Ranking minibinder variants against a cupin protein

The target is a cupin domain-containing protein from Dictyoglomus.

Target sequence: MYCKFSVRDEKLEDFKKGNFLIRFLKFQAPFKSDTEVHKKVNDIYIIYSGKAKVLLSDKYEGGKEIEPYEIRGCNILNPENVEMQSGDVLLISANTPHQLIVEEGSLNIIIVKIPEE

Starting binder sequence: GRPLTPLEREALESPGPKVEETTHKGKEYRLEMEARRAIDENGEKYVYVRYQLLYRDPGEKTWTQVPLLESQAESQPEGVSTIQDMLKLVGL

Predicted complex (target, then binder):
Amino acid sequence: MYCKFSVRDEKLEDFKKGNFLIRFLKFQAPFKSDTEVHKKVNDIYIIYSGKAKVLLSDKYEGGKEIEPYEIRGCNILNPENVEMQSGDVLLISANTPHQLIVEEGSLNIIIVKIPEE
Amino acid sequence: GRPLTPLEREALESPGPKVEETTHKGKEYRLEMEARRAIDENGEKYVYVRYQLLYRDPGEKTWTQVPLLESQAESQPEGVSTIQDMLKLVGL
């Protein structure tokens, strides 16, 4: 099976195969996600419109495992602030604490989730 | 797939996500409900509603995401149709 997705299309469609996902999401400022750690999922953020800030680190403390291998509400230790804009791609490997922040305008983002084996 | 719920049908005809806001236990909450089209691994198309629940303390500007289980973030047969339904579902 193959399927083409284009951000230029009026109708955007997600793709879902178990824990493998492609989602076309929009976030309105001011917004911040919860802090997240995915122990068995890799994230790819593809910004196709707007600006975002992603806080990341190799270390975190606290949080709760709300589902198997999914931690929320942790404190991200010594975070790096990664600025993102249209055309940028960010790979967030499994076990990497991160938080998405939208400070101005609207963010249009493709989020791809790839299960860790 | 299964028959569409009334919320799913309404959301498909709307120009954007349906939004509800309320104050609950001293916090402001915002529920966004958006009909989404998807393609599965067999190339079959279907519709679902995706939910996003946000909160903030009074006086703050920034909406912070309430984490949802995957089963809570997407429509079920009866569906979540109001913010009060969602708050009850997640135990808030």
């Amino acid at each position: 099976m193959y399927c083409k997705f284009s951000v230029r299309d009026e109708k955007l469609e997600d793709f879902k195969k178990g824990n493998f996902l492609i989602r076309f999401l929009k976030f309105q400022a001011p917004f911040k996600s919860d802090t997240e750690v995915h122990k068995k999922v890799n994230d790819i953020y593809i910004i196709y419109s707007g600006k975002a800030k992603v806080l990341l680190s190799d270390k975190y403390e606290g949080g709760k495992e709300i589902e198997p291998y999914e931690i929320r509400g942790c404190n991200i230790l010594n975070p790096e602030n990664v600025e993102m804009q249209s055309g940028d791609v960010l790979l967030i490997s499994a076990n990497t604490p991160h938080q998405l922040i939208v400070e101005e305008g609207s963010l249009n983002i493709i989020i791809v989730k790839i299960p860790e084996e | 797939g299964r028959p569409l719920t009334p919320l799913e049908r309404e959301a498909l005809e709307s120009p954007g996500p349906k939004v509800e806001e309320t104050t609950h236990k001293g916090k402001e909450y915002r529920l966004e409900m958006e009909a989404r089209r998807a393609i599965d691994e067999n190339g079959e198309k279907y519709v679902y509603v995706r939910y996003q629940l946000l909160y903030r303390d009074p006086g703050e500007k920034t909406w912070t995401q309430v984490p949802l289980l995957e089963s809570q973030a997407e429509s079920q047969p009866e569906g979540v149709s109001t913010i009060q339904d969602m708050l009850k579902l997640v135990g808030l």

All structures here are computed rather than measured, and so is the effect of each mutation, which is judged from how a model rates the predicted interface.

What does K45R, in the binder's third strand, do to the starting design? Predicted binding is unchanged. Lys45 lies against target Glu13 and forms a salt bridge with it, and arginine does both too, so either positive side chain seems to serve. The starting design remains the template, the best design so far, on which each new trial is built.

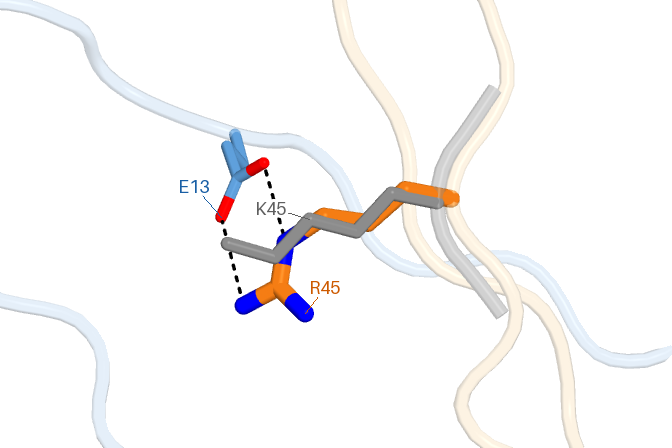
K45R beside target Glu13, with the old side chain in gray, the new one in orange and the target residue in blue. Throughout, dashed lines are the polar contacts of just the one model drawn; the discussion ignores those that don't recur across predictions.

How does W63F fare in a binder loop? It ranks worse and is dropped. Trp63 makes backbone-to-backbone hydrogen bonds with target Pro30 and Lys32, and the smaller phenylalanine keeps them, so the contacts do not explain the loss.

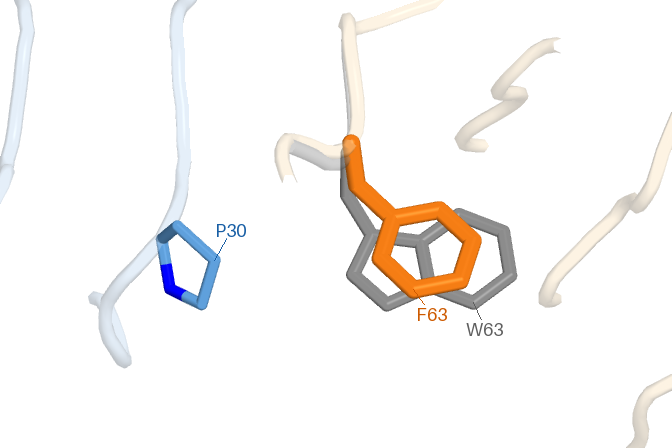
W63F near target Pro30.

What happens when L69R puts a charge at another loop position? Predicted binding is improved, and this variant becomes the template. Like leucine, Arg69 rests against target Ile66 and Glu67, while binder Gln65 gains contact with target Asp34. A positive side chain may suit the acidic Glu67, although no salt bridge appears.

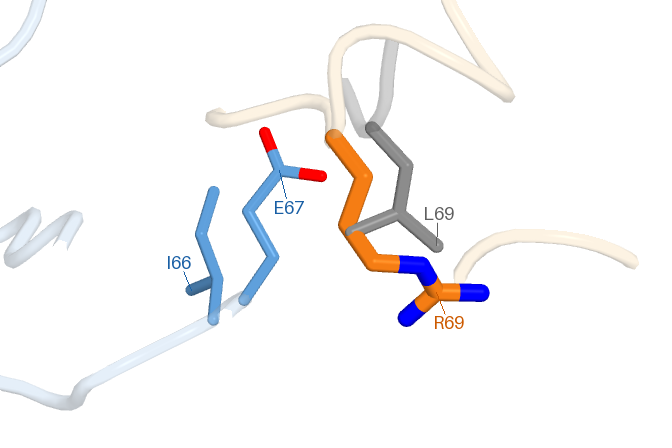
L69R with target Ile66 and Glu67.

Does A38Y, in the binder's second strand, change the ranking? It ranks about the same and is not kept. Ala38 touches target Asp14, whereas tyrosine also reaches Lys16, and binder Arg37 picks up contact with target Glu13. There seems to be room for a ring here, but little reward for it.

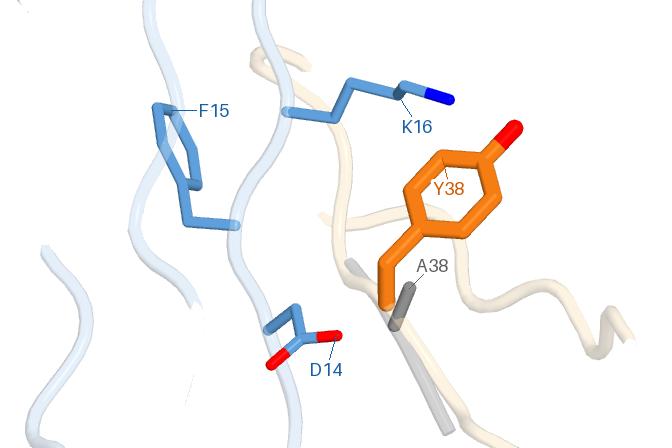
A38Y alongside target Asp14, Phe15 and Lys16.

What comes of the pair Q52L/R69V? It is predicted to be tolerated, without gain, so the template stands. In the third strand, binder Gln52 grazes target Phe27 and Phe31, and leucine grazes only Phe31. Val69 still meets target Ile66 and Glu67, but binder Gln65 loses its contact with target Asp34. The mutations could each be neutral, or their effects could cancel.

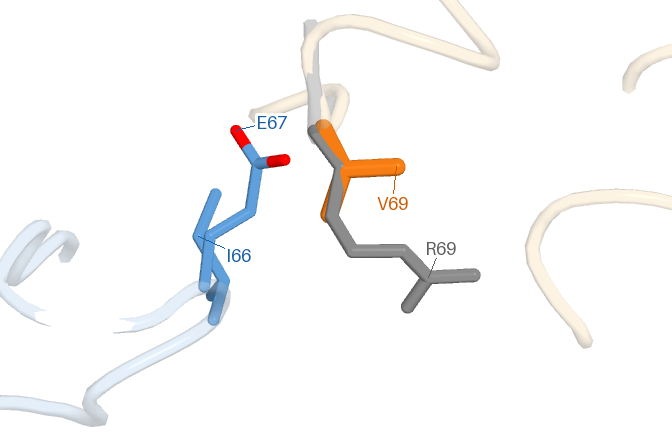
R69V with target Ile66 and Glu67.

How does the design respond to R50S in the third strand? Predicted binding is unchanged, and Arg50 stays. This arginine sits near target Arg23, another positive charge, while serine makes no consistent contact with the target. Any repulsion may be mild, or offset by whatever the long side chain contributes.

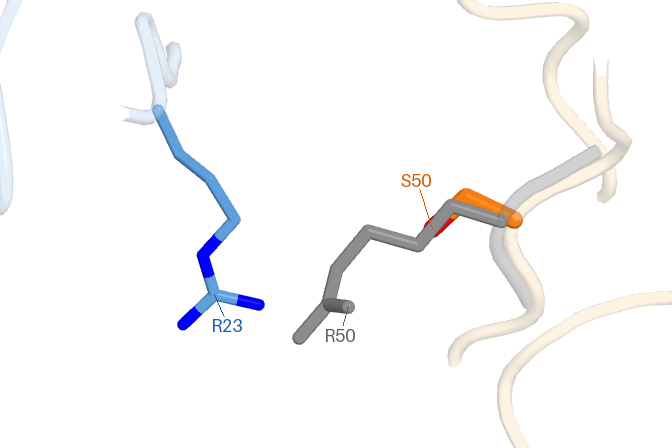
R50S near target Arg23.

What is the effect of the loop mutation E70Y? It ranks level with the template and is not adopted. Binder Glu70 forms a salt bridge with target Arg23. Tyrosine gives that up, keeps the backbone hydrogen bond to target Glu67, and lies against both Glu67 and the target's own Glu70. The new packing may compensate for the lost charge pair.

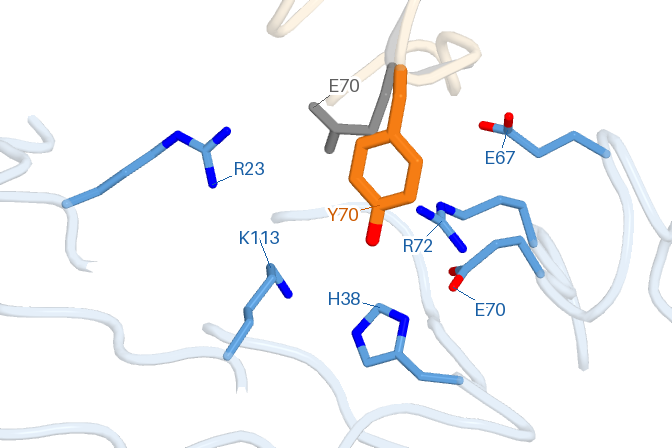
E70Y among target residues including Arg23, Glu67 and Glu70.

Where does N42I/P67N, a pair of loop mutations, leave the design? It is computed to be unfavorable and is discarded. Binder Asn42 has no lasting contact with the target, and isoleucine only brushes its Met1. Asn67 retains proline's contacts with target Asp34 and Arg72 and adds a hydrogen bond to Asp34. Nearby, binder Thr64 gains contact with target Lys32 as Gln65 loses contact with target Asp34. Losing proline's rigidity may outweigh the new bond, but neither mutation is tested alone.

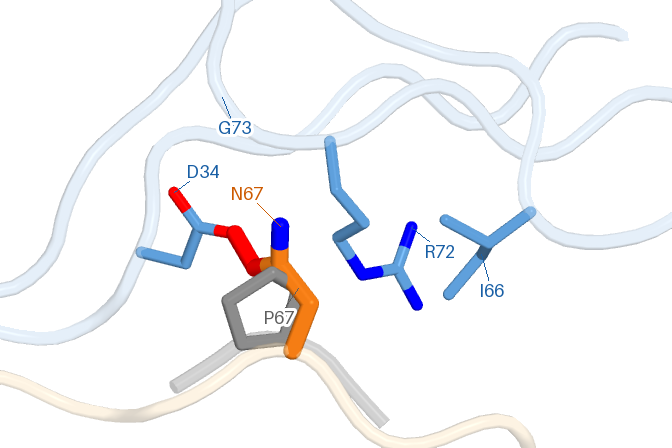
P67N with target Asp34, Ile66, Arg72 and Gly73.

What follows when R36K exchanges one positive residue for another in the second strand? The exchange is predicted to be advantageous and joins L69R in the template. Lysine preserves the salt bridge to target Asp14 and the hydrogen bond to the backbone of target Phe24. Binder Arg37 now leans on target Lys11, while binder Gln65 no longer rests on target Asp34. The shorter side chain may fit this site more comfortably, though its unchanged partners offer no clear explanation.

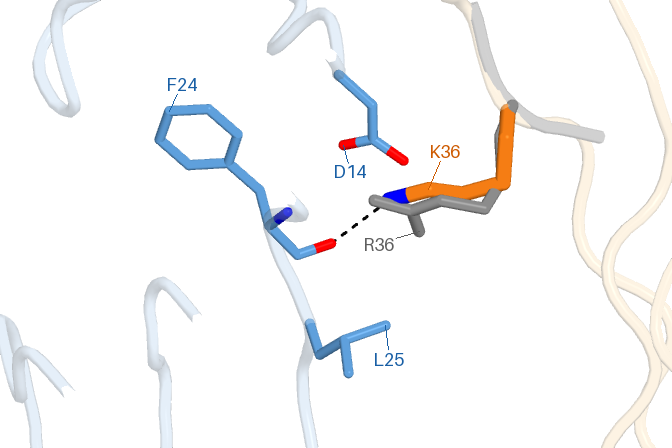
R36K with target Asp14, Phe24 and Leu25.

How does K45R behave on this updated template? It again leaves predicted binding unchanged and is not kept. Arginine reproduces lysine's packing and salt bridge with target Glu13, just as it does in the starting design.

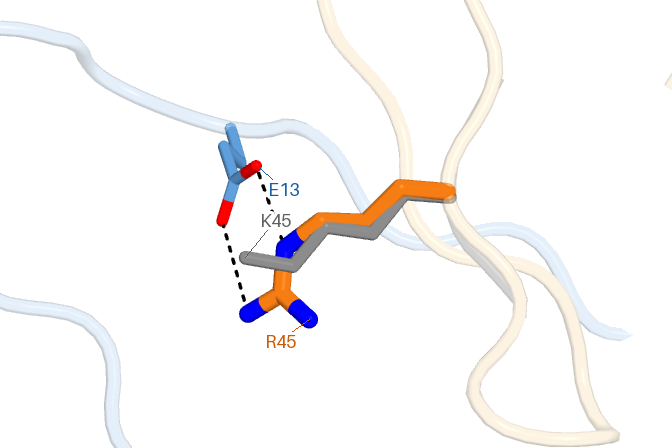
K45R next to target Glu13.

What does reversing a loop charge with E74R do? By the model, the variant is less likely to bind, so Glu74 stays. The glutamate forms a salt bridge with target Lys16, whereas arginine loses it and sits near the positive target Arg23. Contacts of binder Ile39 with target Phe5 and of binder Arg50 with Arg23 also disappear. Trading attraction for repulsion at this basic patch is a likely cause.

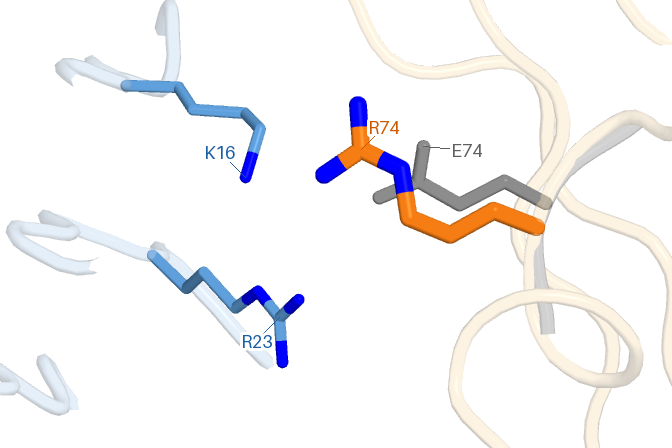
E74R with target Lys16 and Arg23.

How do the strand mutations A38I/K45Y fare together? They rank worse, and neither is kept. Ile38 extends alanine's contact with target Asp14 to Phe15 and Lys16. Tyr45 still touches target Glu13 but cannot form lysine's salt bridge. Binder Arg37 leaves target Lys11 and pairs with Glu13 instead, and binder Lys36 adds a hydrogen bond to the backbone of target Leu12. The lost charge at 45 or the branched side chain at 38 could be responsible, and this trial cannot separate them.

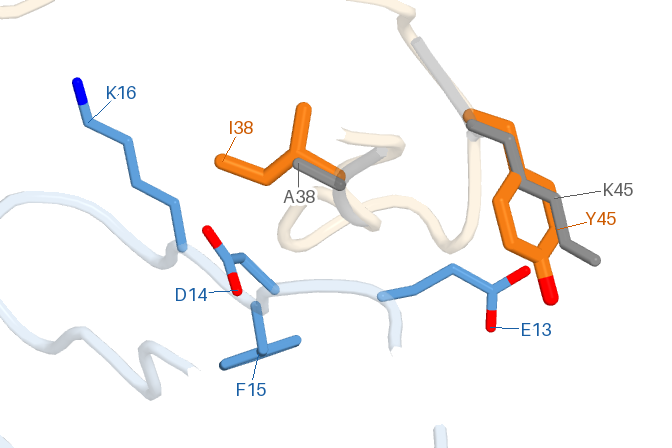
A38I/K45Y along target Glu13, Asp14, Phe15 and Lys16.

What about R69K in the binder loop? It is predicted to be tolerated, with no advantage, and Arg69 remains. In this template arginine donates a hydrogen bond to the backbone of target Ile66 and touches Glu67. Lysine keeps only the Glu67 contact, which suggests that the hydrogen bond is dispensable.

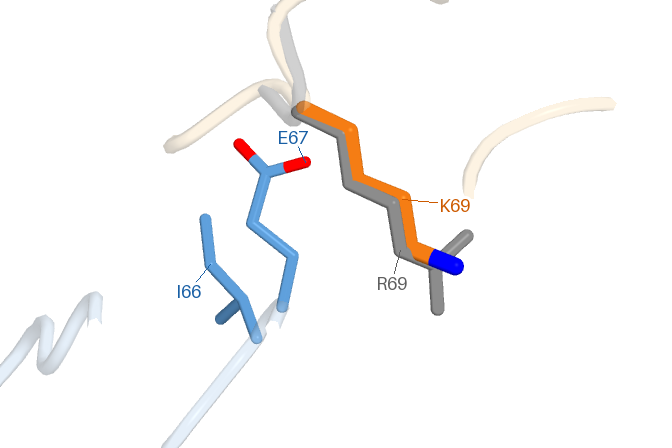
R69K with target Ile66 and Glu67.

What results from introducing two histidines with Y48H/K61H? Predicted binding is greatly reduced, and the pair is rejected. In the template, Tyr48 on the third strand hydrogen-bonds to target Asp14, while the loop residue Lys61 only skims target Pro30. The model cannot place the variant reliably on the target, so its new contacts are unknown. Losing the tyrosine's bond is a plausible cause, but a role for K61H cannot be excluded.

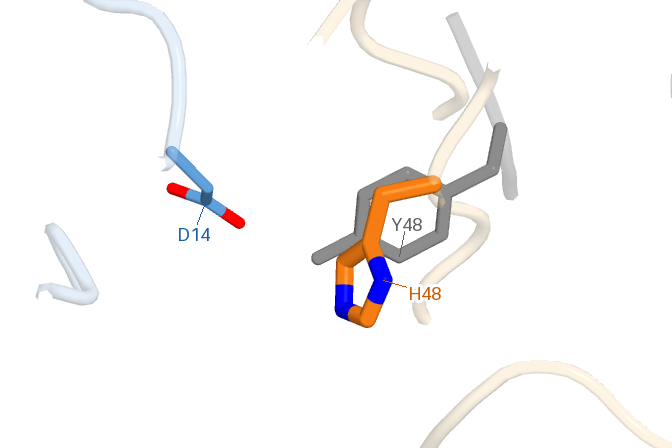
Y48H with target Asp14.

Does K45H alter the picture in the third strand? It ranks about the same, so Lys45 stays. Histidine replaces the packing and salt bridge at target Glu13 with a hydrogen bond, suggesting that a polar partner can suffice there without a full charge.

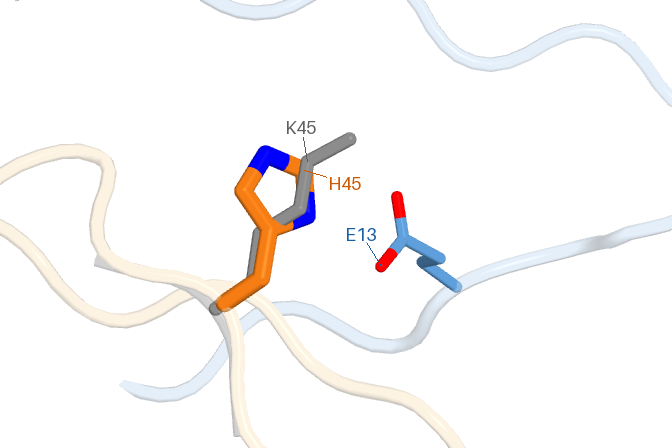
K45H beside target Glu13.

How does A11L/Q52L compare with the template? It is computed to be favorable, and both mutations are carried forward. Position 11, in the binder's first helix, does not consistently meet the target as either alanine or leucine. Leu52 settles against target Phe27 and Phe31, which glutamine only grazes, and a nonpolar side chain plausibly suits these rings. Still, Q52L brings no gain alongside R69V, where this packing does not form, and Leu11 might act through the binder's fold, so the credit belongs to the pair.

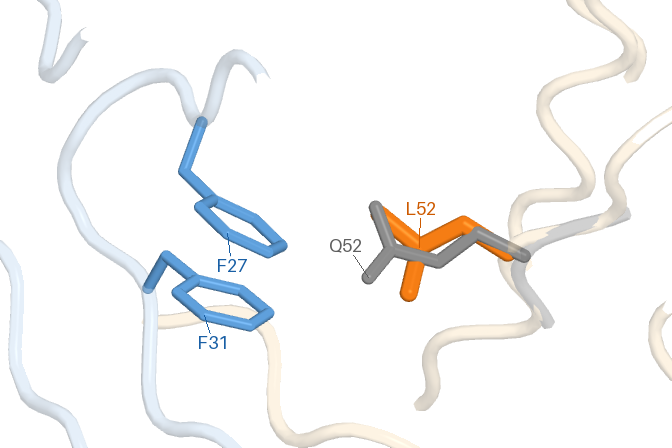
Q52L with target Phe27 and Phe31.

The best design overall carries A11L/R36K/Q52L/L69R. It ranks far better than the start, and its interface is predicted with confidence.

Its sequence is: GRPLTPLERELLESPGPKVEETTHKGKEYRLEMEAKRAIDENGEKYVYVRYLLLYRDPGEKTWTQVPLRESQAESQPEGVSTIQDMLKLVGL

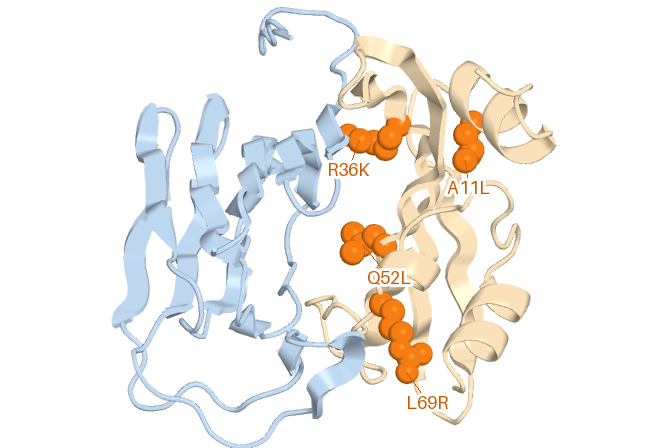
The whole final complex, with the target in pale blue, the binder in pale orange and the side chains changed by A11L/R36K/Q52L/L69R as orange spheres.

Against this target, the predictions favor a binder anchored by backbone hydrogen bonds, from its Arg37 and Ile39 to the target strand around Asp14 and Lys16, and from its Trp63 and Gln65 to the target loop spanning Pro30 to Asp34. Target Asp14 is best served by lysine at binder position 36, apparently together with tyrosine at 48. Target Phe27 and Phe31 are covered by nonpolar side chains, Leu52 (favored together with Leu11) and Leu54. The predictions also prefer an acid at binder position 74, facing target Lys16 and Arg23, and arginine or lysine over leucine at 69, although valine there is tolerated alongside Q52L. Lysine, arginine and histidine at binder position 45 all suit target Glu13.

Binder positions 38, 50 and 70 each accept a very different side chain with no predicted gain, so extra contact alone is a poor guide. The predictions argue against a positive charge at 74, phenylalanine in place of Trp63, the pairs N42I/P67N and A38I/K45Y, and above all Y48H/K61H.